Side-chain edits in an antibody Fv modelled against an archaeal SPOR domain-containing protein

The target is a SPOR domain-containing protein from Candidatus Woesearchaeota, and the sequence used may represent a single domain of it. The site is a surface of strands and adjoining loops, with a helix at its edge, and it presents a mixture of aromatic, aliphatic and charged side chains. None of the binders described here has been made or assayed; all structures and outcomes are computed predictions.

Target sequence: MTGLEKIVKGEFFIRFDEGMLKEEQARELLESAGIEIIYHYITGVYQVKVPEKDYDSAFSKLEEMKEKKYIKSIEPVYRTNAF

Starting Fv, heavy and light variable domains: VH: QVQLVQSGAEVKKPGSSVKVSCKASGYTISRSAMHWVRQAPGQGLEWIGYIIPEYRYDEYNQKFKDKATITADESTNTAYMELSSLRSEDTAVYYCARERYGYDYWGQGTLVTVSS VL: DIQMTQSPSTLSASVGDRVTITCSASSSVDKNHWYQQKPGKAPKLLIYTTSNLYSGVPARFSGSGSGTEFTLTISSLQPDDFATYYCHQTDYLSLTFGQGTKVEVK

Structure prediction before any mutation:
Amino acid sequence: MTGLEKIVKGEFFIRFDEGMLKEEQARELLESAGIEIIYHYITGVYQVKVPEKDYDSAFSKLEEMKEKKYIKSIEPVYRTNAF
Amino acid sequence: QVQLVQSGAEVKKPGSSVKVSCKASGYTISRSAMHWVRQAPGQGLEWIGYIIPEYRYDEYNQKFKDKATITADESTNTAYMELSSLRSEDTAVYYCARERYGYDYWGQGTLVTVSS
Amino acid sequence: DIQMTQSPSTLSASVGDRVTITCSASSSVDKNHWYQQKPGKAPKLLIYTTSNLYSGVPARFSGSGSGTEFTLTISSLQPDDFATYYCHQTDYLSLTFGQGTKVEVK
């Protein structure tokens, strides 16, 4: 049926804690982890792609940043496909 | 050219709800964030929230989390904002705005008047 | 939430004047934007990301600043520039607008 949502593999919405990290620091952390920034929305949320190469290592760095409270949320990106 | 056309003015009683529409033309809303901003009479601008229609991703100003619900219908290229439990303090002009490099296109505004 | 405080709230000026409007943030922000609004109309984008002039905006408008202090400057005020101006921060999720600065004829 219409309206099914499909995960966009390797893509996430990331909200950083703006009180702990400024934009430059957030971009640096993502780049150092090998994570590509697809888009940075005006609200401050990042749409990112975790590379298939070294995925476990790169994603583990994201989880570490969340445990340390630098990241408020990590949400999978979904896209609605038309049938 | 890009245009955002909003539904007409509404007069509502306290405790009721209203749904404002924002129809886009000249571009496809799916890939752009659509924001909602209000302006009470004689007052400044106040951000409500946004949706990224393609991803069904939304975020709200904490003040409006229990007041506003933002949705989109990609098939009609239209965004919506529903306001619930209306109070006189919700009387304002409500704008939709497209995000690119800031809010580069705005709807004409929809006056919502809440009076008993 | 972050507050954006504009100064002055009202400014009386003449055509040809250099006009400067300031916006102070309660915490450091990286991104500030400026909008112009005329009565009964939707706001219009002037400056995005602190200093970038939006397409079609006259070159007499400029923006600058960093940290907690941002300015909008009109180098030589024109009749079309009598309006209300808003700053807008987009680093914190409150996405706070300043309270506005009305530029009116002297």

Residues are numbered sequentially along each chain, not by an antibody numbering scheme. The prefixes H: and L: mark the binder's heavy and light chains, and residues without a prefix belong to the target. The strands of the site include Phe13, Arg15, Tyr41, Val45 and Arg79, the loops include Glu18, Lys22, Ile42 and Thr43, and the helix supplies Glu23. Each design is built on, and compared with, the best one obtained up to that point, called the template. The first template is the starting Fv.

Design 1 introduces H:G102L in CDR-H3, and the modelled interface improves. The starting Fv cannot be placed on the target with confidence, so there are no earlier contacts to compare. The new leucine makes only a light contact with Ile42. Replacing glycine adds a hydrophobic side chain and restricts the backbone, and either effect could help the loop settle beside this nonpolar residue. The edit is carried forward.

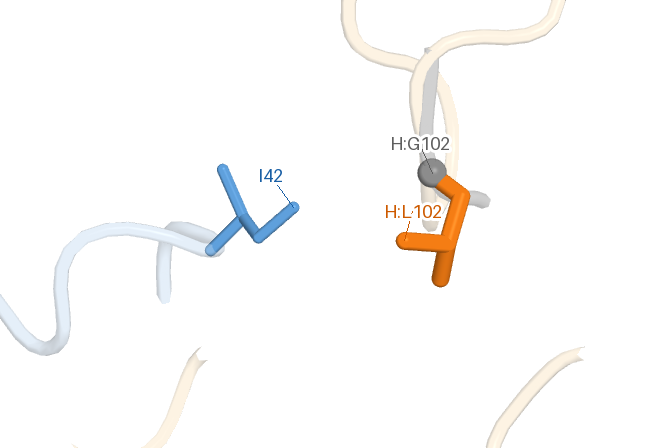
H:G102L and target Ile42, with the old side chain in gray, the new one in orange and target residues in blue. Throughout, dashed lines are the polar contacts of just the one model drawn; a bond that most other predictions lack is treated as absent in the text.

Design 2 makes the edit L:L93F in CDR-L3, which improves the modelled interface. Leucine lies against Arg15 and Thr43. Phenylalanine keeps both contacts, and its backbone now forms a hydrogen bond with Glu18. A flat aromatic ring may cover the long arginine side chain and the neighbouring threonine better than a branched aliphatic group does. This design becomes the template.

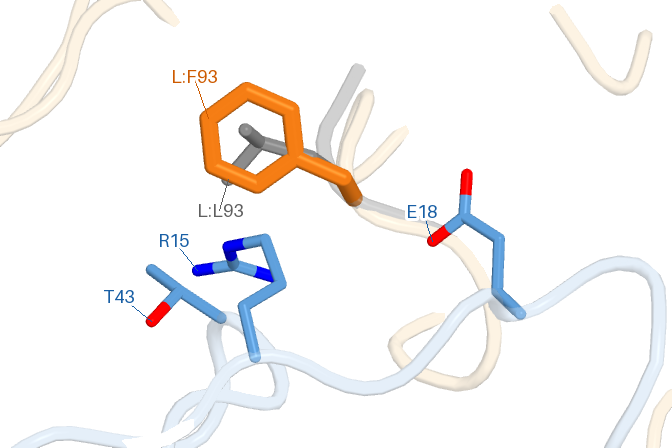
L:L93F with target Arg15, Glu18 and Thr43.

Design 3 combines L:T90S/L:Y92L, both in CDR-L3, and the modelled interface deteriorates sharply. Serine rests against Ile42 as threonine did. L:Tyr92, however, packs against Glu18, whereas leucine only grazes Glu18, Ile42 and Thr43. Elsewhere, L:Phe93 loses its contact with Thr43 and L:Asp30 comes close to the like-charged Glu23, while new hydrogen bonds link H:Glu54 to Thr80 and H:Tyr101 to Tyr39. Loss of the tyrosine ring plausibly loosens the fit of the light chain, although the two edits cannot be separated. Neither is kept.

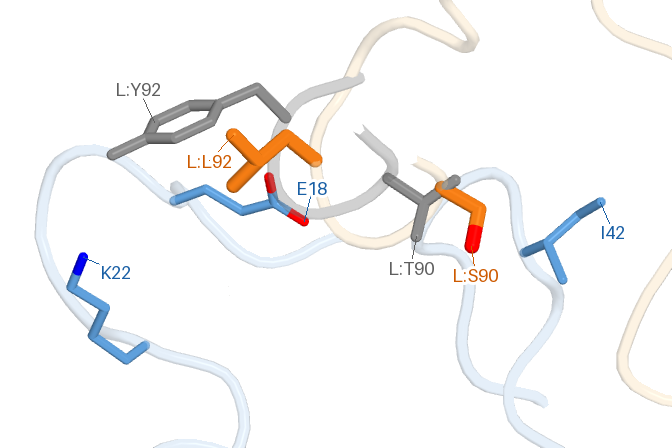
L:T90S/L:Y92L with target Glu18, Lys22 and Ile42.

With H:Y101L/L:T90Q in design 4, the modelled interface deteriorates. In CDR-H3, leucine brushes Tyr39 and Ile42 just as tyrosine did, and in CDR-L3, glutamine takes over the packing of threonine against Ile42. The edited positions therefore explain little. The differences lie elsewhere: L:Phe93 loses its hydrogen bond to Glu18 and its contact with Thr43, while H:Glu54 and H:Tyr55 gain contacts with Thr80 and Arg79, respectively. This may reflect a small movement that favors CDR-H2 at the expense of CDR-L3. The template remains design 2.

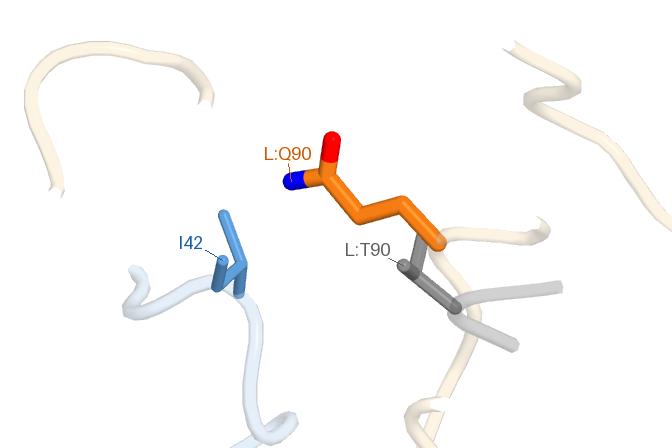
L:T90Q and target Ile42.

Design 5 enlarges two CDR-H2 residues through H:I52Y/H:Y57W, and the result is a large deterioration of the modelled interface. In the template, H:Ile52 sits on Phe13 and Tyr41, and H:Tyr57 on Phe13 and Val45. After the edits the binder shifts to a different pose. Tyrosine at H:52 lies against Phe83 and hydrogen bonds to the backbone of Ala82, while tryptophan spreads over Phe13, Arg15, Val45 and Glu75 and hydrogen bonds to Ser73. H:Tyr55 also finds new partners, but H:Ala33 leaves Tyr41, H:Trp47 leaves Thr43, and the hydrogen bond from H:Tyr50 to Thr43 breaks. The larger rings together appear too bulky for the original fit, and the new contacts do not make up for those lost. Both edits are discarded.

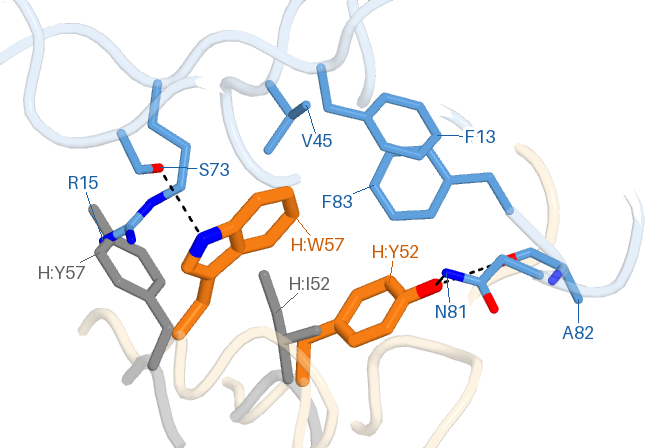
H:I52Y/H:Y57W, with the old binder overlaid on the new pose, among target residues including Phe13, Arg15, Val45, Ser73, Ala82 and Phe83.

Design 6 carries L:D30E/L:D91S, and the modelled interface improves. In CDR-L1, aspartate hardly reaches Lys22, whereas glutamate, longer by a methylene group, packs against it. In CDR-L3, serine retains the marginal contact of aspartate with Glu18 but removes a negative charge from beside that acidic residue. Better reach and reduced repulsion are both reasonable explanations, and neither edit is examined alone. The gain comes despite the loss of a hydrogen bond between H:Arg56 and Thr80. Both edits enter the template.

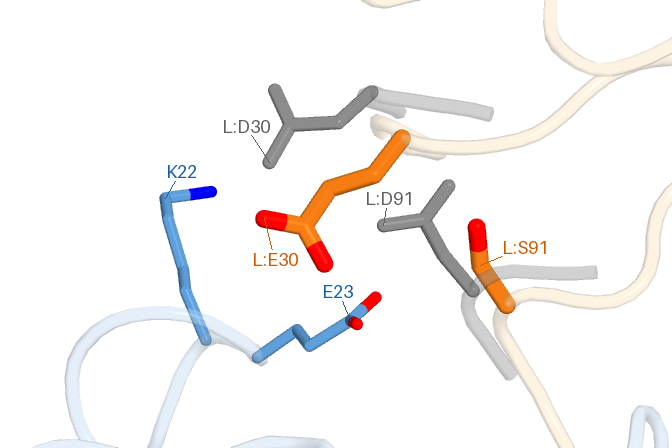
L:D30E/L:D91S with target Lys22 and Glu23.

Design 7 pairs H:A33L/L:T90S, and the modelled interface deteriorates. Leucine in CDR-H1 contacts Tyr41 as alanine did, and serine at L:90 touches Ile42 as lightly as threonine does in this template. Around them, H:Glu99 loses its packing on Tyr41, H:Trp47 on Thr43 and H:Glu54 on Arg79. One reading is that leucine holds Tyr41 away from the rest of the heavy chain. L:T90S is also present in design 3, however, and may share the responsibility. The template is unchanged.

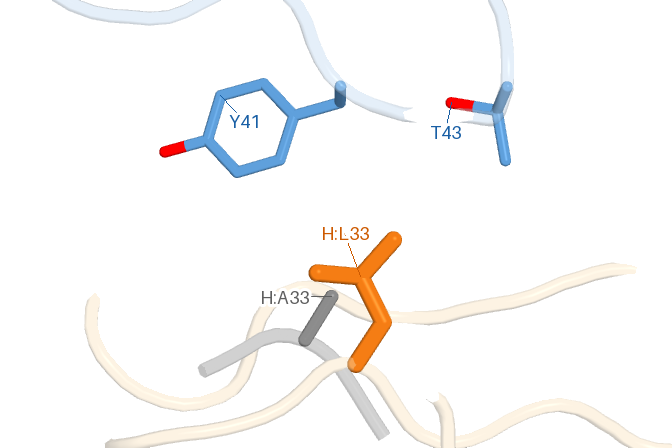
H:A33L with target Tyr41 and Thr43.

The edits H:Y50N/L:S91P in design 8 cause the modelled interface to deteriorate. H:Tyr50, in CDR-H2, both packs against Thr43 and hydrogen bonds to it, while the shorter asparagine makes only a glancing contact. Proline at L:91 trades the slight contact of serine with Glu18 for packing on Gly44, and the nearby L:Phe93 loses its backbone hydrogen bond to Glu18. New hydrogen bonds from H:Glu59 to Thr43 and from H:Glu99 to Tyr39 do not compensate. Either the missing ring or the constraint that proline places on CDR-L3 could be responsible, and the pair is dropped.

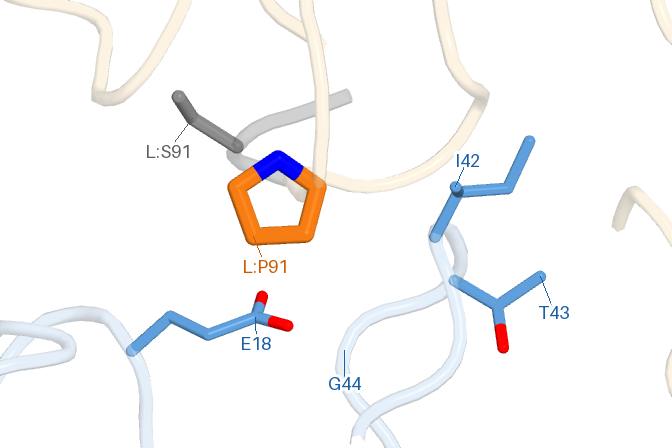
L:S91P with target Glu18, Ile42, Thr43 and Gly44.

Design 9 has the single CDR-H2 edit H:E59D, under which the modelled interface deteriorates. Glutamate forms a salt bridge with Arg15, but aspartate scarcely contacts it. Because the charge is the same, the likely cause is that the shorter side chain cannot bring its carboxylate to the arginine. H:Glu99 again gains a hydrogen bond to Tyr39, without offsetting the loss. Glutamate is retained.

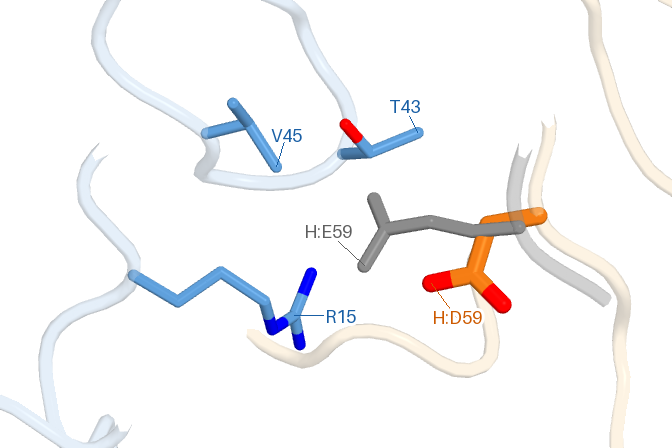
H:E59D with target Arg15, Thr43 and Val45.

Design 10 applies H:R56N in CDR-H2 and leaves the modelled interface essentially unchanged in quality. Arginine forms a salt bridge with Glu5 and lies against Thr80, whereas asparagine keeps only a faint contact with Glu5. The lost contacts would suggest a cost, but none is evident. A salt bridge at the rim of a site can contribute little when water competes for both charges, which may be the case here. Design 6 stays as the template.

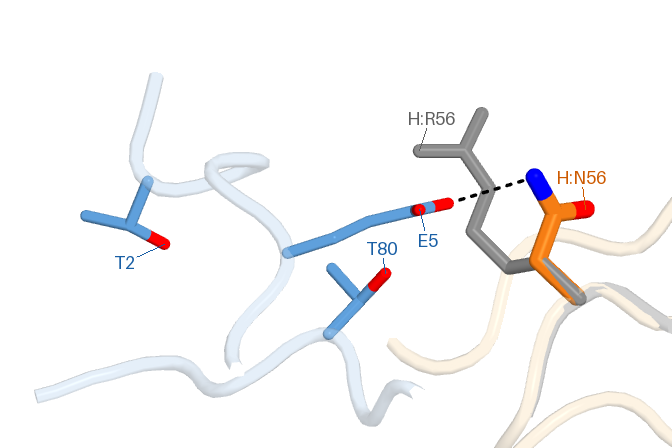
H:R56N with target Thr2, Glu5 and Thr80.

In design 11, H:Y50T is made alone, and the modelled interface deteriorates. Threonine has a hydroxyl group but lacks the reach of tyrosine, so both the hydrogen bond and the close packing with Thr43 disappear. As in design 8, H:Glu59 bonds to Thr43 and H:Glu99 to Tyr39 instead. This design isolates the position, and it suggests that the ring and its distant hydroxyl provide something that small polar side chains cannot. Tyrosine is kept.

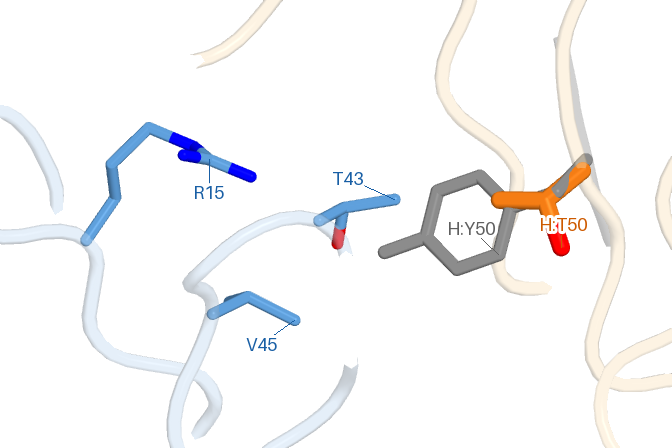
H:Y50T with target Arg15, Thr43 and Val45.

Design 12 brings together H:Y57F/H:R100G, and the modelled interface improves. Phenylalanine preserves the packing of tyrosine on Phe13 and Val45, a nonpolar patch that has no obvious need for a hydroxyl. In CDR-H3, H:Arg100 has no persistent partner on the target, and the glycine that replaces it comes into light contact with Tyr39. Removing a long, unengaged side chain may let the loop approach more closely, but the contacts change little and do not show which edit matters. L:Phe93 loses its backbone hydrogen bond to Glu18, so that bond is apparently dispensable. Both edits are carried forward.

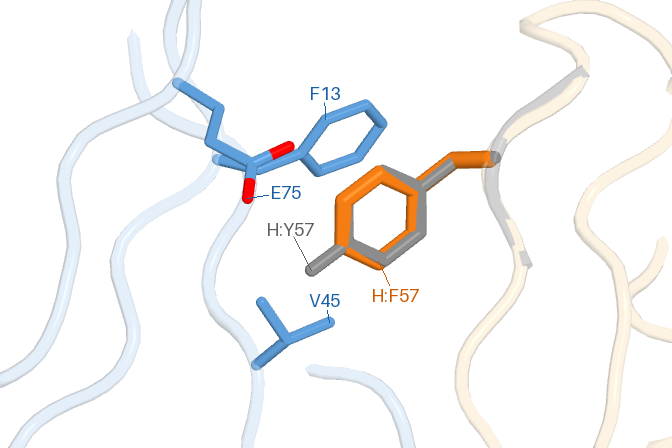
H:Y57F with target Phe13, Val45 and Glu75.

Design 13 introduces L:E30D/L:F93E, and the modelled interface deteriorates markedly. Returning to aspartate at L:30 removes the packing on Lys22 and leaves no stable contact. Glutamate at L:93 gives up the packing of phenylalanine on Arg15 and Thr43. It gains a salt bridge with Lys72 and a backbone hydrogen bond to Glu18, but it also places its negative charge near that of Glu18. Lost packing and charge repulsion probably outweigh the new polar contacts, although the share of each edit is unknown. The template remains design 12.

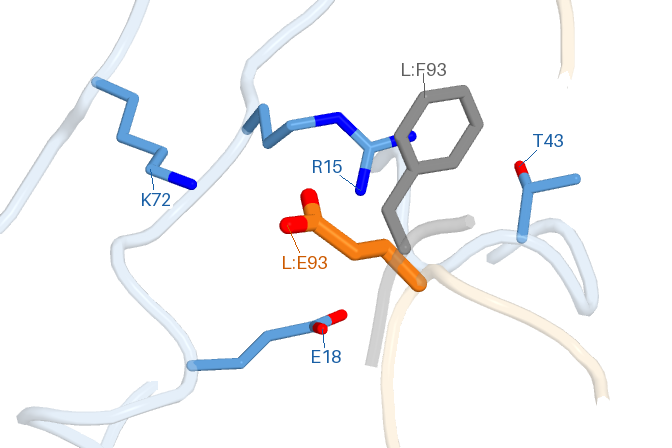
L:E30D/L:F93E with target Arg15, Glu18, Thr43 and Lys72.

Design 14 repeats H:R56N on the present template, and the modelled interface neither improves nor deteriorates appreciably. Here arginine packs against Thr80, while asparagine only skims Glu5 and Thr80. H:Glu54 gains a backbone-to-backbone hydrogen bond with Thr80, which may offset the loss. The similar outcome on two templates suggests that little depends on arginine at this position. The edit is not adopted.

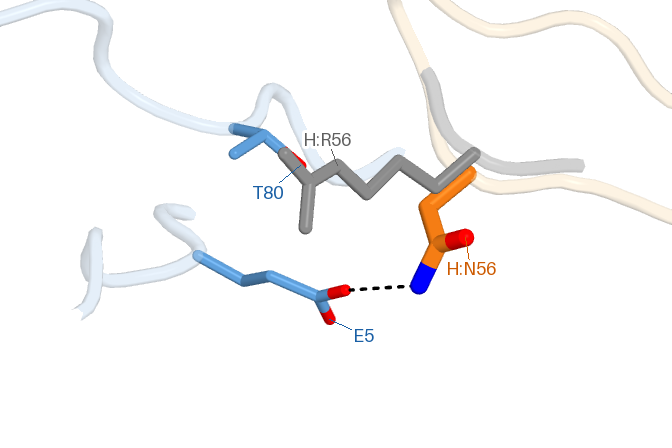
H:R56N with target Glu5 and Thr80.

Design 15 makes the CDR-H3 edit H:E99L, and the modelled interface deteriorates severely. Glutamate packs against Tyr41 and Ile42 and hydrogen bonds to the backbone of Ile42. With leucine, the binder can no longer be placed with confidence. Although the neighbouring target side chains are largely hydrophobic, their backbone still offers a polar group, and a leucine side chain cannot pair with it. That hydrogen bond may be what fixes the register of the heavy chain on this loop. The edit is rejected.

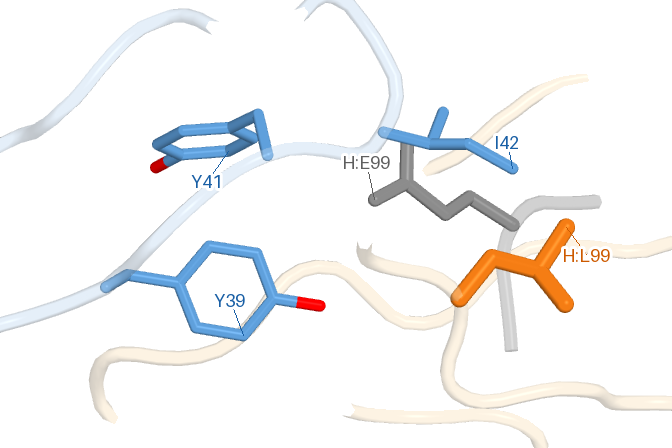
H:E99L with target Tyr39, Tyr41 and Ile42.

The best design overall is design 12, which differs from the starting Fv by H:Y57F/H:R100G/H:G102L/L:D30E/L:D91S/L:L93F. Its modelled interface is greatly improved over the start and is predicted with confidence.

Sequence of design 12: VH: QVQLVQSGAEVKKPGSSVKVSCKASGYTISRSAMHWVRQAPGQGLEWIGYIIPEYRFDEYNQKFKDKATITADESTNTAYMELSSLRSEDTAVYYCAREGYLYDYWGQGTLVTVSS VL: DIQMTQSPSTLSASVGDRVTITCSASSSVEKNHWYQQKPGKAPKLLIYTTSNLYSGVPARFSGSGSGTEFTLTISSLQPDDFATYYCHQTSYFSLTFGQGTKVEVK

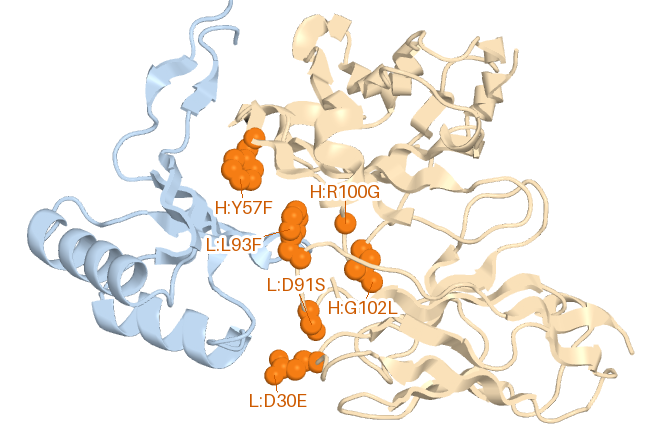
The complex of design 12, with the target in pale blue, the binder in pale orange and the side chains that differ from the start as orange spheres.

The predictions favor a binder that encloses Tyr41, Ile42 and Thr43 with both packing and well-placed hydrogen bonds. Single edits support glutamate at H:99 for the Ile42 backbone, leucine at H:102 for the Ile42 side chain, and tyrosine at H:50 for Thr43. H:Ala33, H:His35, H:Trp47, H:Tyr103 and L:Leu95 complete this enclosure. Arg15 is best served by phenylalanine at L:93 and by an acid with the reach of glutamate at H:59. The patch around Phe13 and Val45 is covered by H:Ile52, H:Tyr55 and H:Phe57, with H:Tyr55 also hydrogen bonding to Gln47 and H:Glu54 forming a salt bridge with Arg79. On the light-chain side, L:Glu30 and L:Tyr92 meet Lys22, L:Tyr92 also lies against Glu18, and L:Lys31 pairs with Glu23. Serine at L:91 and glycine at H:100 suit the model, though each is supported only as part of a pair, and H:56 accepts either arginine or asparagine.

The predictions disfavor leucine in place of H:Glu99 and shorter side chains at H:50 or H:59. Paired edits also argue, less directly, against added bulk at H:33, H:52 and H:57, removal of the ring at L:92, and negative charge close to Glu18. Throughout, new contacts at the margins of the site do not make up for those lost around Tyr41, Ile42, Thr43 and Arg15.